# Antibody Fv design against an archaeal thioredoxin

The target was the probable thioredoxin of Archaeoglobus fulgidus.

Target sequence: MVMMKLFTSPTCPYCPKAEKVVSKVAKEEGVLAINLPVNTDEGLKEALKFGIRGVPALVINDKYLILGVPDEGELRQLIRKLKGGEEYGAS

Starting Fv, numbered sequentially along each chain: VH: QVQLVQSGAEVKKPGASVKVSCKASGYTFTDYLINWVRQAPGQGLEWMGEIMPKLDYTYYDEKFQGRVTMTRDTSISTAYMELSRLRSDDTAVYYCARIPFLLYESGVYWGQGTTVTVSS VL: DIQMTQSPSFLSASVGDRVTITCRASQSIIDYLAWYQQKPEKAPKRLIYKADSLESGVPSRFSGSGSGTEFTLTISSLQPEDFATYYCQQSLNRTLTFGQGTKLEIK

A model of the two together, with the target as the first chain:
């Protein structure tokens, strides 16, 4: 299953744009997306797990990190690849 | 006003441990990461690790993994860094610093430094 | 591991000179780069964050530029109080890495 975690902060000027892009792609592709504000305990803990020191930042399936506002087309392409192919992986 | 006050200078023998304290005031201690950075004589700055007091989170640079322990006591707003199995090349000034989690934010504050000398 | 290399390691200049210090990262760090000033026997002081943003209270003669792997700190008109060692610091990930430093002496 595909899951997107978008890290934000209340004072981040580009976070609303990132939220719109992620929300749109999640709805179109039928995948889960959650917002994790870094001023909450859960958001901070998750951001520290991934070593995130700036927002917006997007983590997909706890593996793929995108810094800044995601490109909508590239994000859609990645989400479709992850949905359509069960990736064989040694992790 | 934000202030980080560190414990005094230490002289240690090889094989011993040292524990440096960093007492914070002027802000909510549990809301901010504390970083530890050292500087050997005539050398540059070397990041050792960080602690998030609210979450009991620590992360250490690989070089110090297994020798360093970072702790805190939230009741007295104090962070600690303990370095064990000391050797002569651990001689340095040790700093605590409050560095913003979001690095493009203002508010970097440093302690005054603690000189640790390791000699036989 | 991201490695930061500064150039030059040592610089001697006169009051009023324009000086430039460069910092190279071993991989792209986008704009997650800070510049620090450290005077003898003092803690470091951050001057610039996010490559080109001045900290409050830092004189406007200091400026930063760059992105990706190559960054520059410029002092447009060197003052006597600018004698110090300067460090760049990457902050793309939680393992914060400093450059080796540039010692600036005033002739």

All complexes were modelled, so the structures and binding outcomes are predictions rather than measurements.

## Round 1: Heavy 52 and 100

With heavy methionine 52 mutated to isoleucine and heavy proline 100 to tryptophan, predicted affinity fell far below that of the starting sequence. Met52, in CDR-H2, had rested against target Leu44 and Leu48, while Pro100, in CDR-H3, had no consistent target contact. The variant could not be placed reliably on the target, leaving each mutation's role unclear. Neither was kept.

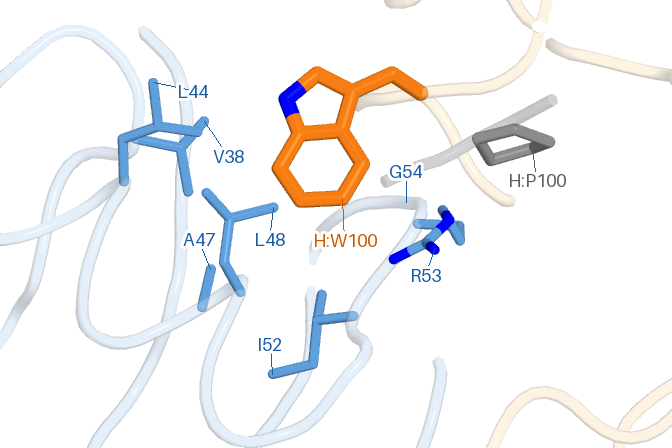
Heavy proline 100 to tryptophan near target Leu44, Leu48 and Arg53, with the old binder overlaid on the new pose (old side chain gray, new orange, target blue). These views use one predicted model apiece and draw its polar contacts as dashes; the discussion ignores those that don't recur across predictions.

## Round 2: Heavy 103 and light 91

Heavy leucine 103 to phenylalanine came with light serine 91 to isoleucine, and predicted binding improved. In CDR-H3, Phe103 preserved the backbone hydrogen bond and packing with target Arg53 and also reached Gly54, where the absence of a side chain may accommodate a flat ring. Light 91, in CDR-L3, only grazed Arg53 before and after. Neither mutation could be credited alone, and both entered the parent sequence, the best design so far.

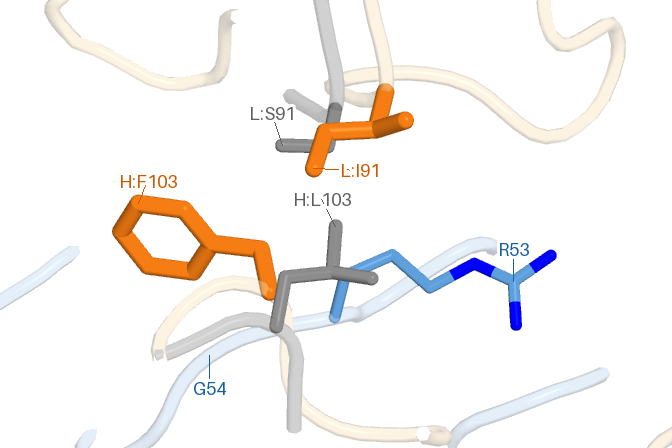
Heavy leucine 103 to phenylalanine and light serine 91 to isoleucine, with target Arg53 and Gly54.

## Round 3: Light 93

In the light asparagine 93 to glycine variant, predicted recognition of the target was better. This CDR-L3 position went from no stable contact to brushing target Arg53. Light Arg94 regained a hydrogen bond to the target Leu48 backbone, lost in round 2, and light Leu96 met Arg53 as light Tyr32 left it. Glycine's flexibility may have helped the loop settle. The mutation was carried forward.

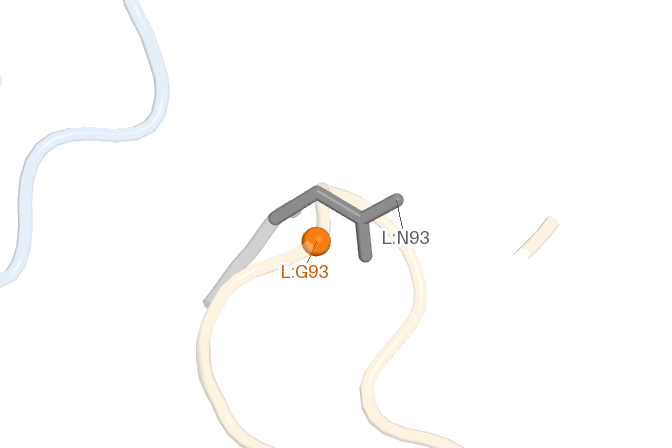
Light asparagine 93 to glycine, with no target residue near enough to draw.

## Round 4: Heavy 104 and light 91

For heavy tyrosine 104 to isoleucine with light isoleucine 91 to tyrosine, the computed outcome was strongly negative. Tyr104, in CDR-H3, had touched target Gly54 and hydrogen-bonded to the Val55 backbone; isoleucine did neither. Light Tyr91 lay against target Arg53, which its predecessor had only skimmed. This pairing could not show which mutation did the harm, and the parent sequence stood.

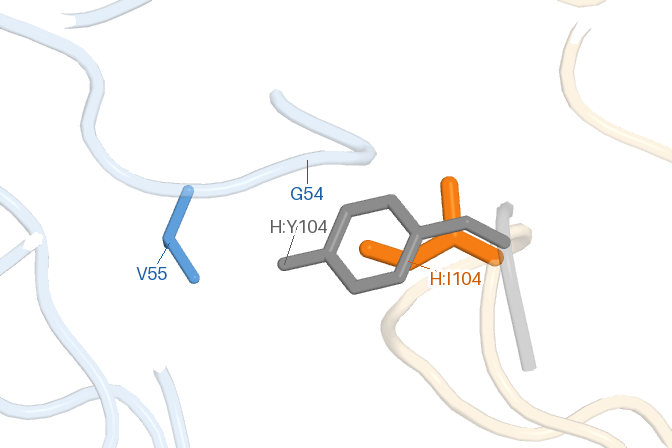
Heavy tyrosine 104 to isoleucine beside target Gly54 and Val55.

## Round 5: Heavy 101

Mutating heavy phenylalanine 101 to tyrosine gave a predicted affinity about equal to that of the parent sequence. This CDR-H3 ring had nestled among target Val38, Leu44, Ala47, Leu48 and Ile52. Tyrosine exchanged Ala47 for Arg53 and hydrogen-bonded to the Ile52 backbone. That bond perhaps only repaid the cost of bringing a hydroxyl into a hydrophobic patch. Phenylalanine stayed.

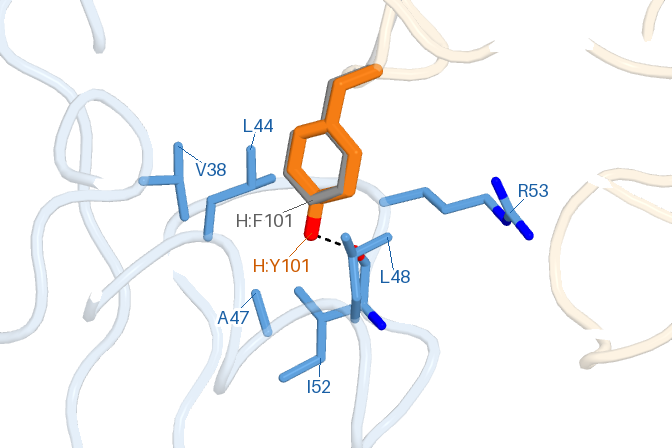
Heavy phenylalanine 101 to tyrosine among target Val38, Leu44, Ala47, Leu48, Ile52 and Arg53.

## Round 6: Heavy 54

The mutation was heavy lysine 54 to arginine, and predicted binding held. Both residues formed a salt bridge from CDR-H2 to target Asp41, with arginine adding packing, which suggested that either positive side chain would serve. Heavy Asp56 gained a salt bridge to target Lys45, while light Arg94 lost its contacts with target Leu48 and Gly51. Lysine was retained.

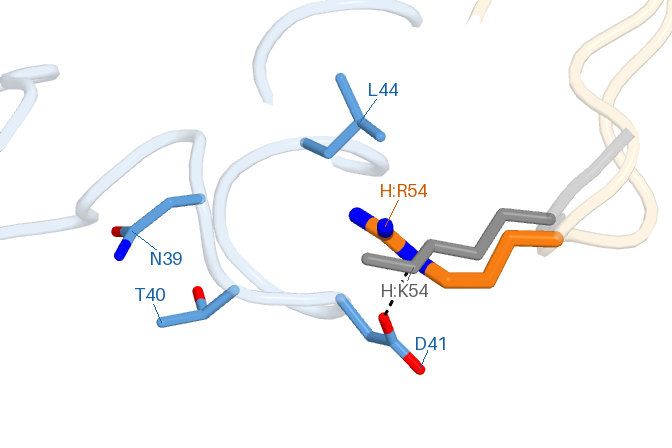
Heavy lysine 54 to arginine near target Asn39, Thr40, Asp41 and Leu44.

## Round 7: Heavy 103 and light 94

In the variant combining heavy phenylalanine 103 to proline and light arginine 94 to leucine, predicted recognition was far poorer. No trustworthy pose emerged. Proline lacks an amide hydrogen and restricts the backbone, which could disrupt the main-chain bond to target Arg53. Leucine's side chain cannot reproduce Arg94's hydrogen bonds to the backbone of target Leu48 and Lys49. Either could explain the loss, and both were discarded.

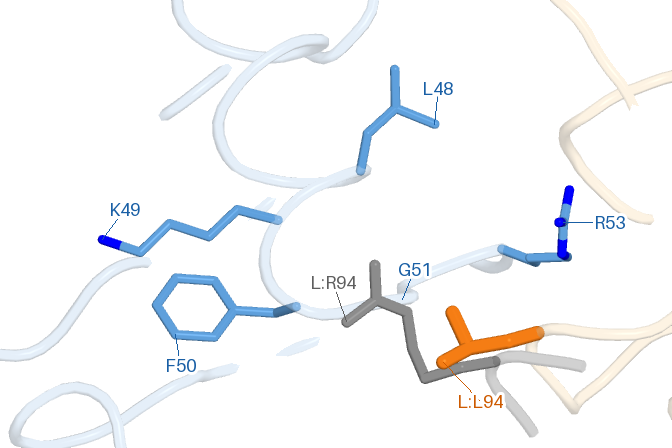
Light arginine 94 to leucine near target Leu48, Lys49, Phe50, Gly51 and Arg53.

## Round 8: Heavy 104

Computed against the parent sequence, heavy tyrosine 104 to phenylalanine was essentially neutral for binding. Removing the hydroxyl eliminated the hydrogen bond to the target Val55 backbone, but the ring lay against both Gly54 and Val55. The bond therefore appeared dispensable. The mutation was not adopted.

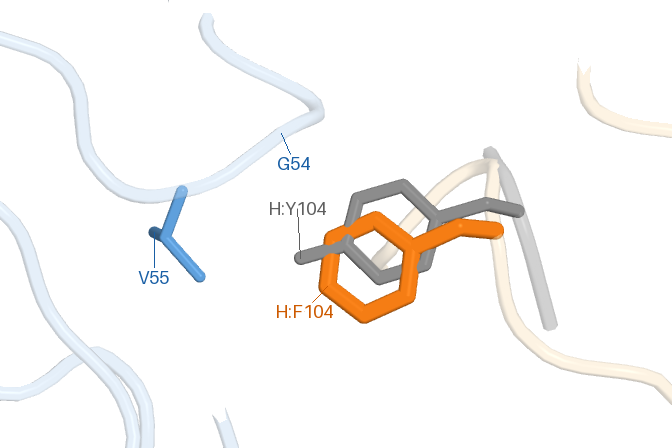
Heavy tyrosine 104 to phenylalanine beside target Gly54 and Val55.

## Round 9: Heavy 52

With heavy methionine 52 mutated to tryptophan, predicted affinity decreased. Tryptophan kept the contacts with target Leu44 and Leu48 and extended along the helix to Asp41 and Lys45. However, heavy Leu55, Leu102 and Phe103 lost packing against target Leu44, Val55 and Arg53, respectively. Despite some gains elsewhere, the rigid indole may have disturbed a fit that flexible methionine allowed. Methionine remained.

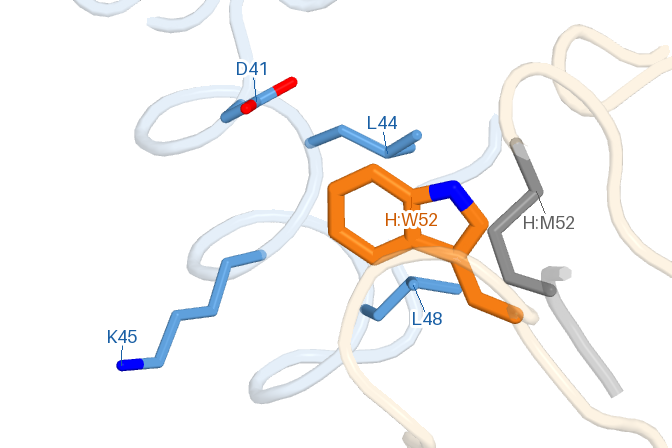
Heavy methionine 52 to tryptophan against target Asp41, Leu44, Lys45 and Leu48.

## Round 10: Heavy 57

Next came heavy tyrosine 57 to phenylalanine, and modelled binding was about unchanged. Either CDR-H2 ring covered target Leu48, suggesting that the hydroxyl added little to this hydrophobic contact. Light Arg94 again let go of target Leu48 and Gly51 without an evident net cost. The parent sequence kept tyrosine.

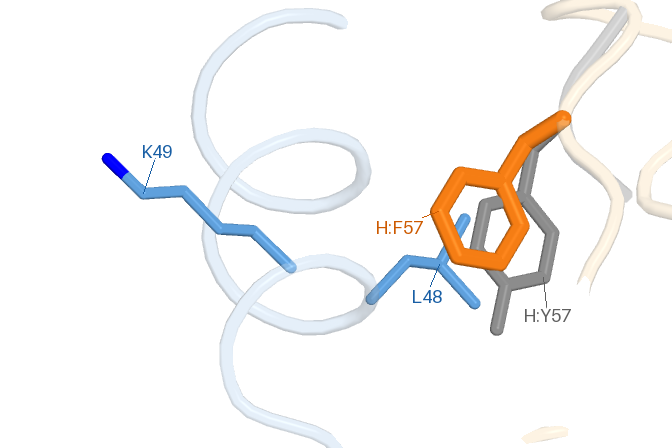
Heavy tyrosine 57 to phenylalanine near target Leu48 and Lys49.

## Round 11: Light 91

In the light isoleucine 91 to alanine variant, predicted recognition was intact. Both side chains made only marginal contact with target Arg53, so isoleucine's extra hydrophobic surface seemed unnecessary. This hinted that heavy Phe103 had mattered more in round 2, although restoring the original serine was not tested. Isoleucine stayed.

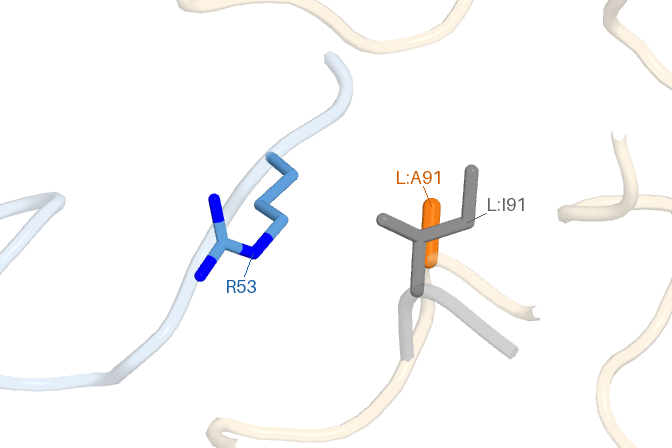
Light isoleucine 91 to alanine beside target Arg53.

## Round 12: Heavy 104

For heavy tyrosine 104 to threonine, the computed outcome was slightly positive. Threonine gave up the contacts with target Gly54 and Val55 and made no lasting replacement. Elsewhere, heavy Leu102 reached target Val38 and light Tyr32 reached Gly54, while heavy Phe103 lost its packing against Arg53. Those shifts had also accompanied the neutral round 8, so the contacts did not explain the small gain. Thr104 joined the parent sequence.

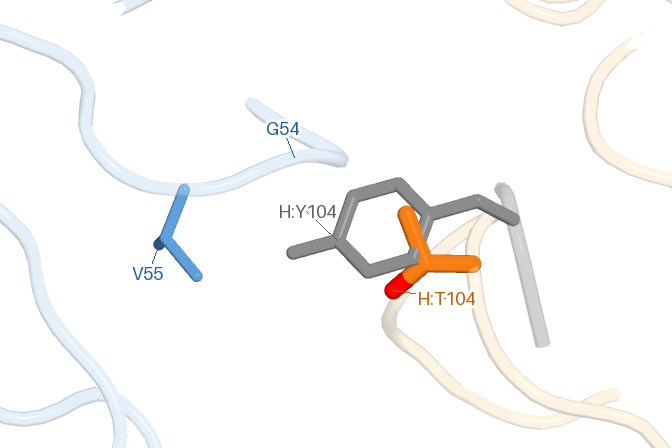
Heavy tyrosine 104 to threonine beside target Gly54 and Val55.

## Round 13: Light 32 and 96

With light tyrosine 32 mutated to histidine and light leucine 96 to glutamate, predicted affinity roughly matched that of the parent sequence. In CDR-L1, Tyr32 had leaned on target Arg53 and Gly54, whereas histidine merely brushed Leu67. In CDR-L3, Glu96 replaced leucine's packing against Arg53 with a salt bridge. A gain and a loss may have cancelled, or both mutations may have been neutral. Neither was kept.

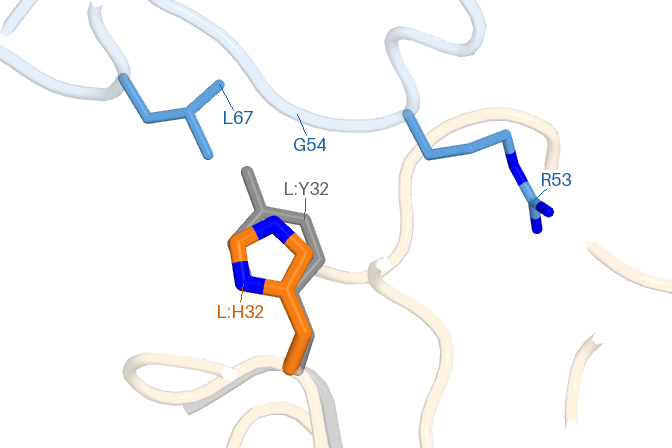
Light tyrosine 32 to histidine near target Arg53, Gly54 and Leu67.

## Round 14: Heavy 57

This round tested heavy tyrosine 57 to tryptophan, and predicted binding worsened slightly. The larger ring still contacted only target Leu48, while light Ile30 and Tyr32 parted from target Leu67 and Gly54, respectively. Since phenylalanine had been tolerated, the extra bulk may have nudged the Fv out of position. Tyrosine was retained.

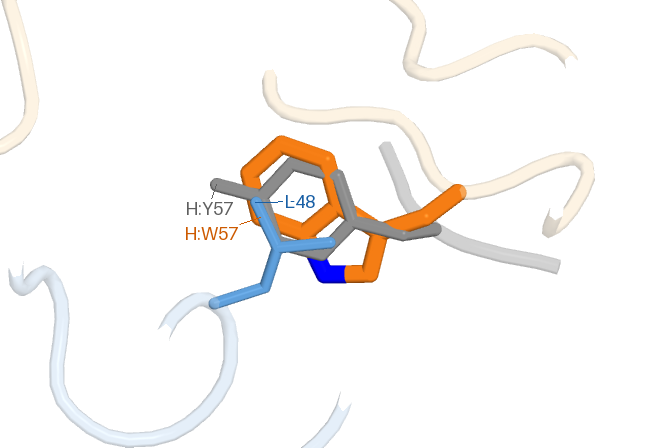
Heavy tyrosine 57 to tryptophan against target Leu48.

## Round 15: Heavy 50

In the heavy glutamate 50 to threonine variant, predicted recognition was far poorer. Glu50, in CDR-H2, had formed a salt bridge with target Arg53, which short, uncharged threonine cannot make. The variant had no dependable bound pose, consistent with this charge pair anchoring the complex. The mutation was dropped.

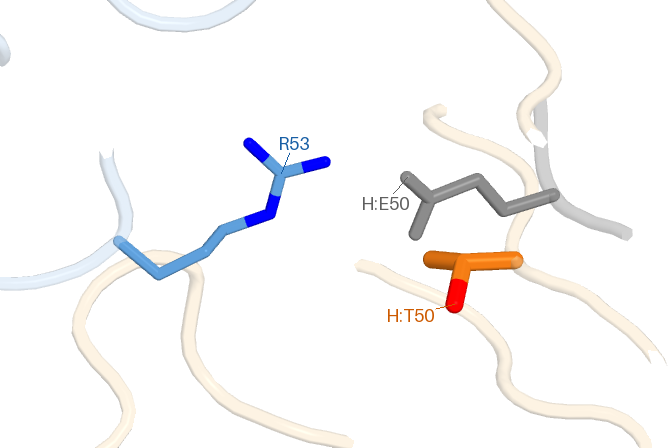
Heavy glutamate 50 to threonine near target Arg53.

## Round 16: Light 91

Computed on its own, light isoleucine 91 to tyrosine was strongly negative for binding. A glancing contact with target Arg53 became direct packing, but heavy Phe103 lost target Gly54, light Ile30 lost Leu67, and light Arg94 lost its bond to Leu48. With serine, alanine and isoleucine all accommodated, crowding by the ring was a plausible cause. This mutation alone might also have accounted for round 4. It was rejected.

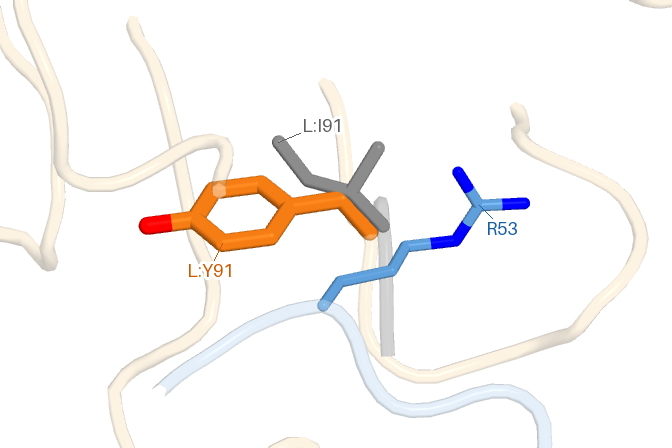
Light isoleucine 91 to tyrosine beside target Arg53.

## The best design

The round 12 design was the best overall, with predicted binding far better than at the start and a confidently modelled interface. It carried heavy leucine 103 to phenylalanine, heavy tyrosine 104 to threonine, light serine 91 to isoleucine and light asparagine 93 to glycine.

Final sequence: VH: QVQLVQSGAEVKKPGASVKVSCKASGYTFTDYLINWVRQAPGQGLEWMGEIMPKLDYTYYDEKFQGRVTMTRDTSISTAYMELSRLRSDDTAVYYCARIPFLFTESGVYWGQGTTVTVSS VL: DIQMTQSPSFLSASVGDRVTITCRASQSIIDYLAWYQQKPEKAPKRLIYKADSLESGVPSRFSGSGSGTEFTLTISSLQPEDFATYYCQQILGRTLTFGQGTKLEIK

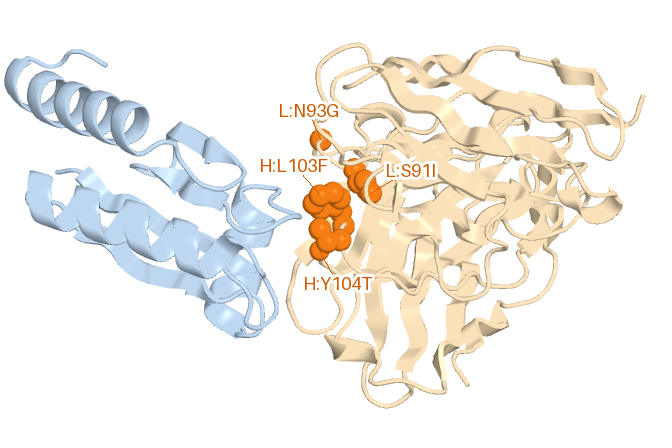
The final complex, with the target pale blue, the binder pale orange and side chains that differ from the start as orange spheres.

## What the target wants from a binder

Around the target's Arg53 loop, the predictions favored glutamate at heavy 50 for the salt bridge and a backbone hydrogen bond from heavy 103, where phenylalanine also covered Gly54. Heavy Leu102 and light Tyr32 and Leu96 completed that packing. Glycine was preferred at light 93, beside light Arg94 and its bond to the target backbone.

At the target's Leu44 and Leu48 patch, they favored methionine at heavy 52, supported by heavy Leu55, and phenylalanine or tyrosine at heavy 57 and 101. Lysine or arginine at heavy 54 complemented target Asp41. Heavy 104 needed no direct contact, and threonine had a slight edge there.

The predictions argued against removing the heavy 50 charge, placing tyrosine at light 91, or placing tryptophan at heavy 52 or, more mildly, heavy 57. Heavy Ile52, Trp100 and Pro103 and light Leu94 fared badly in pairs, leaving their individual effects unresolved. Larger side chains that gained contacts while their neighbors lost them tended to lower predicted affinity.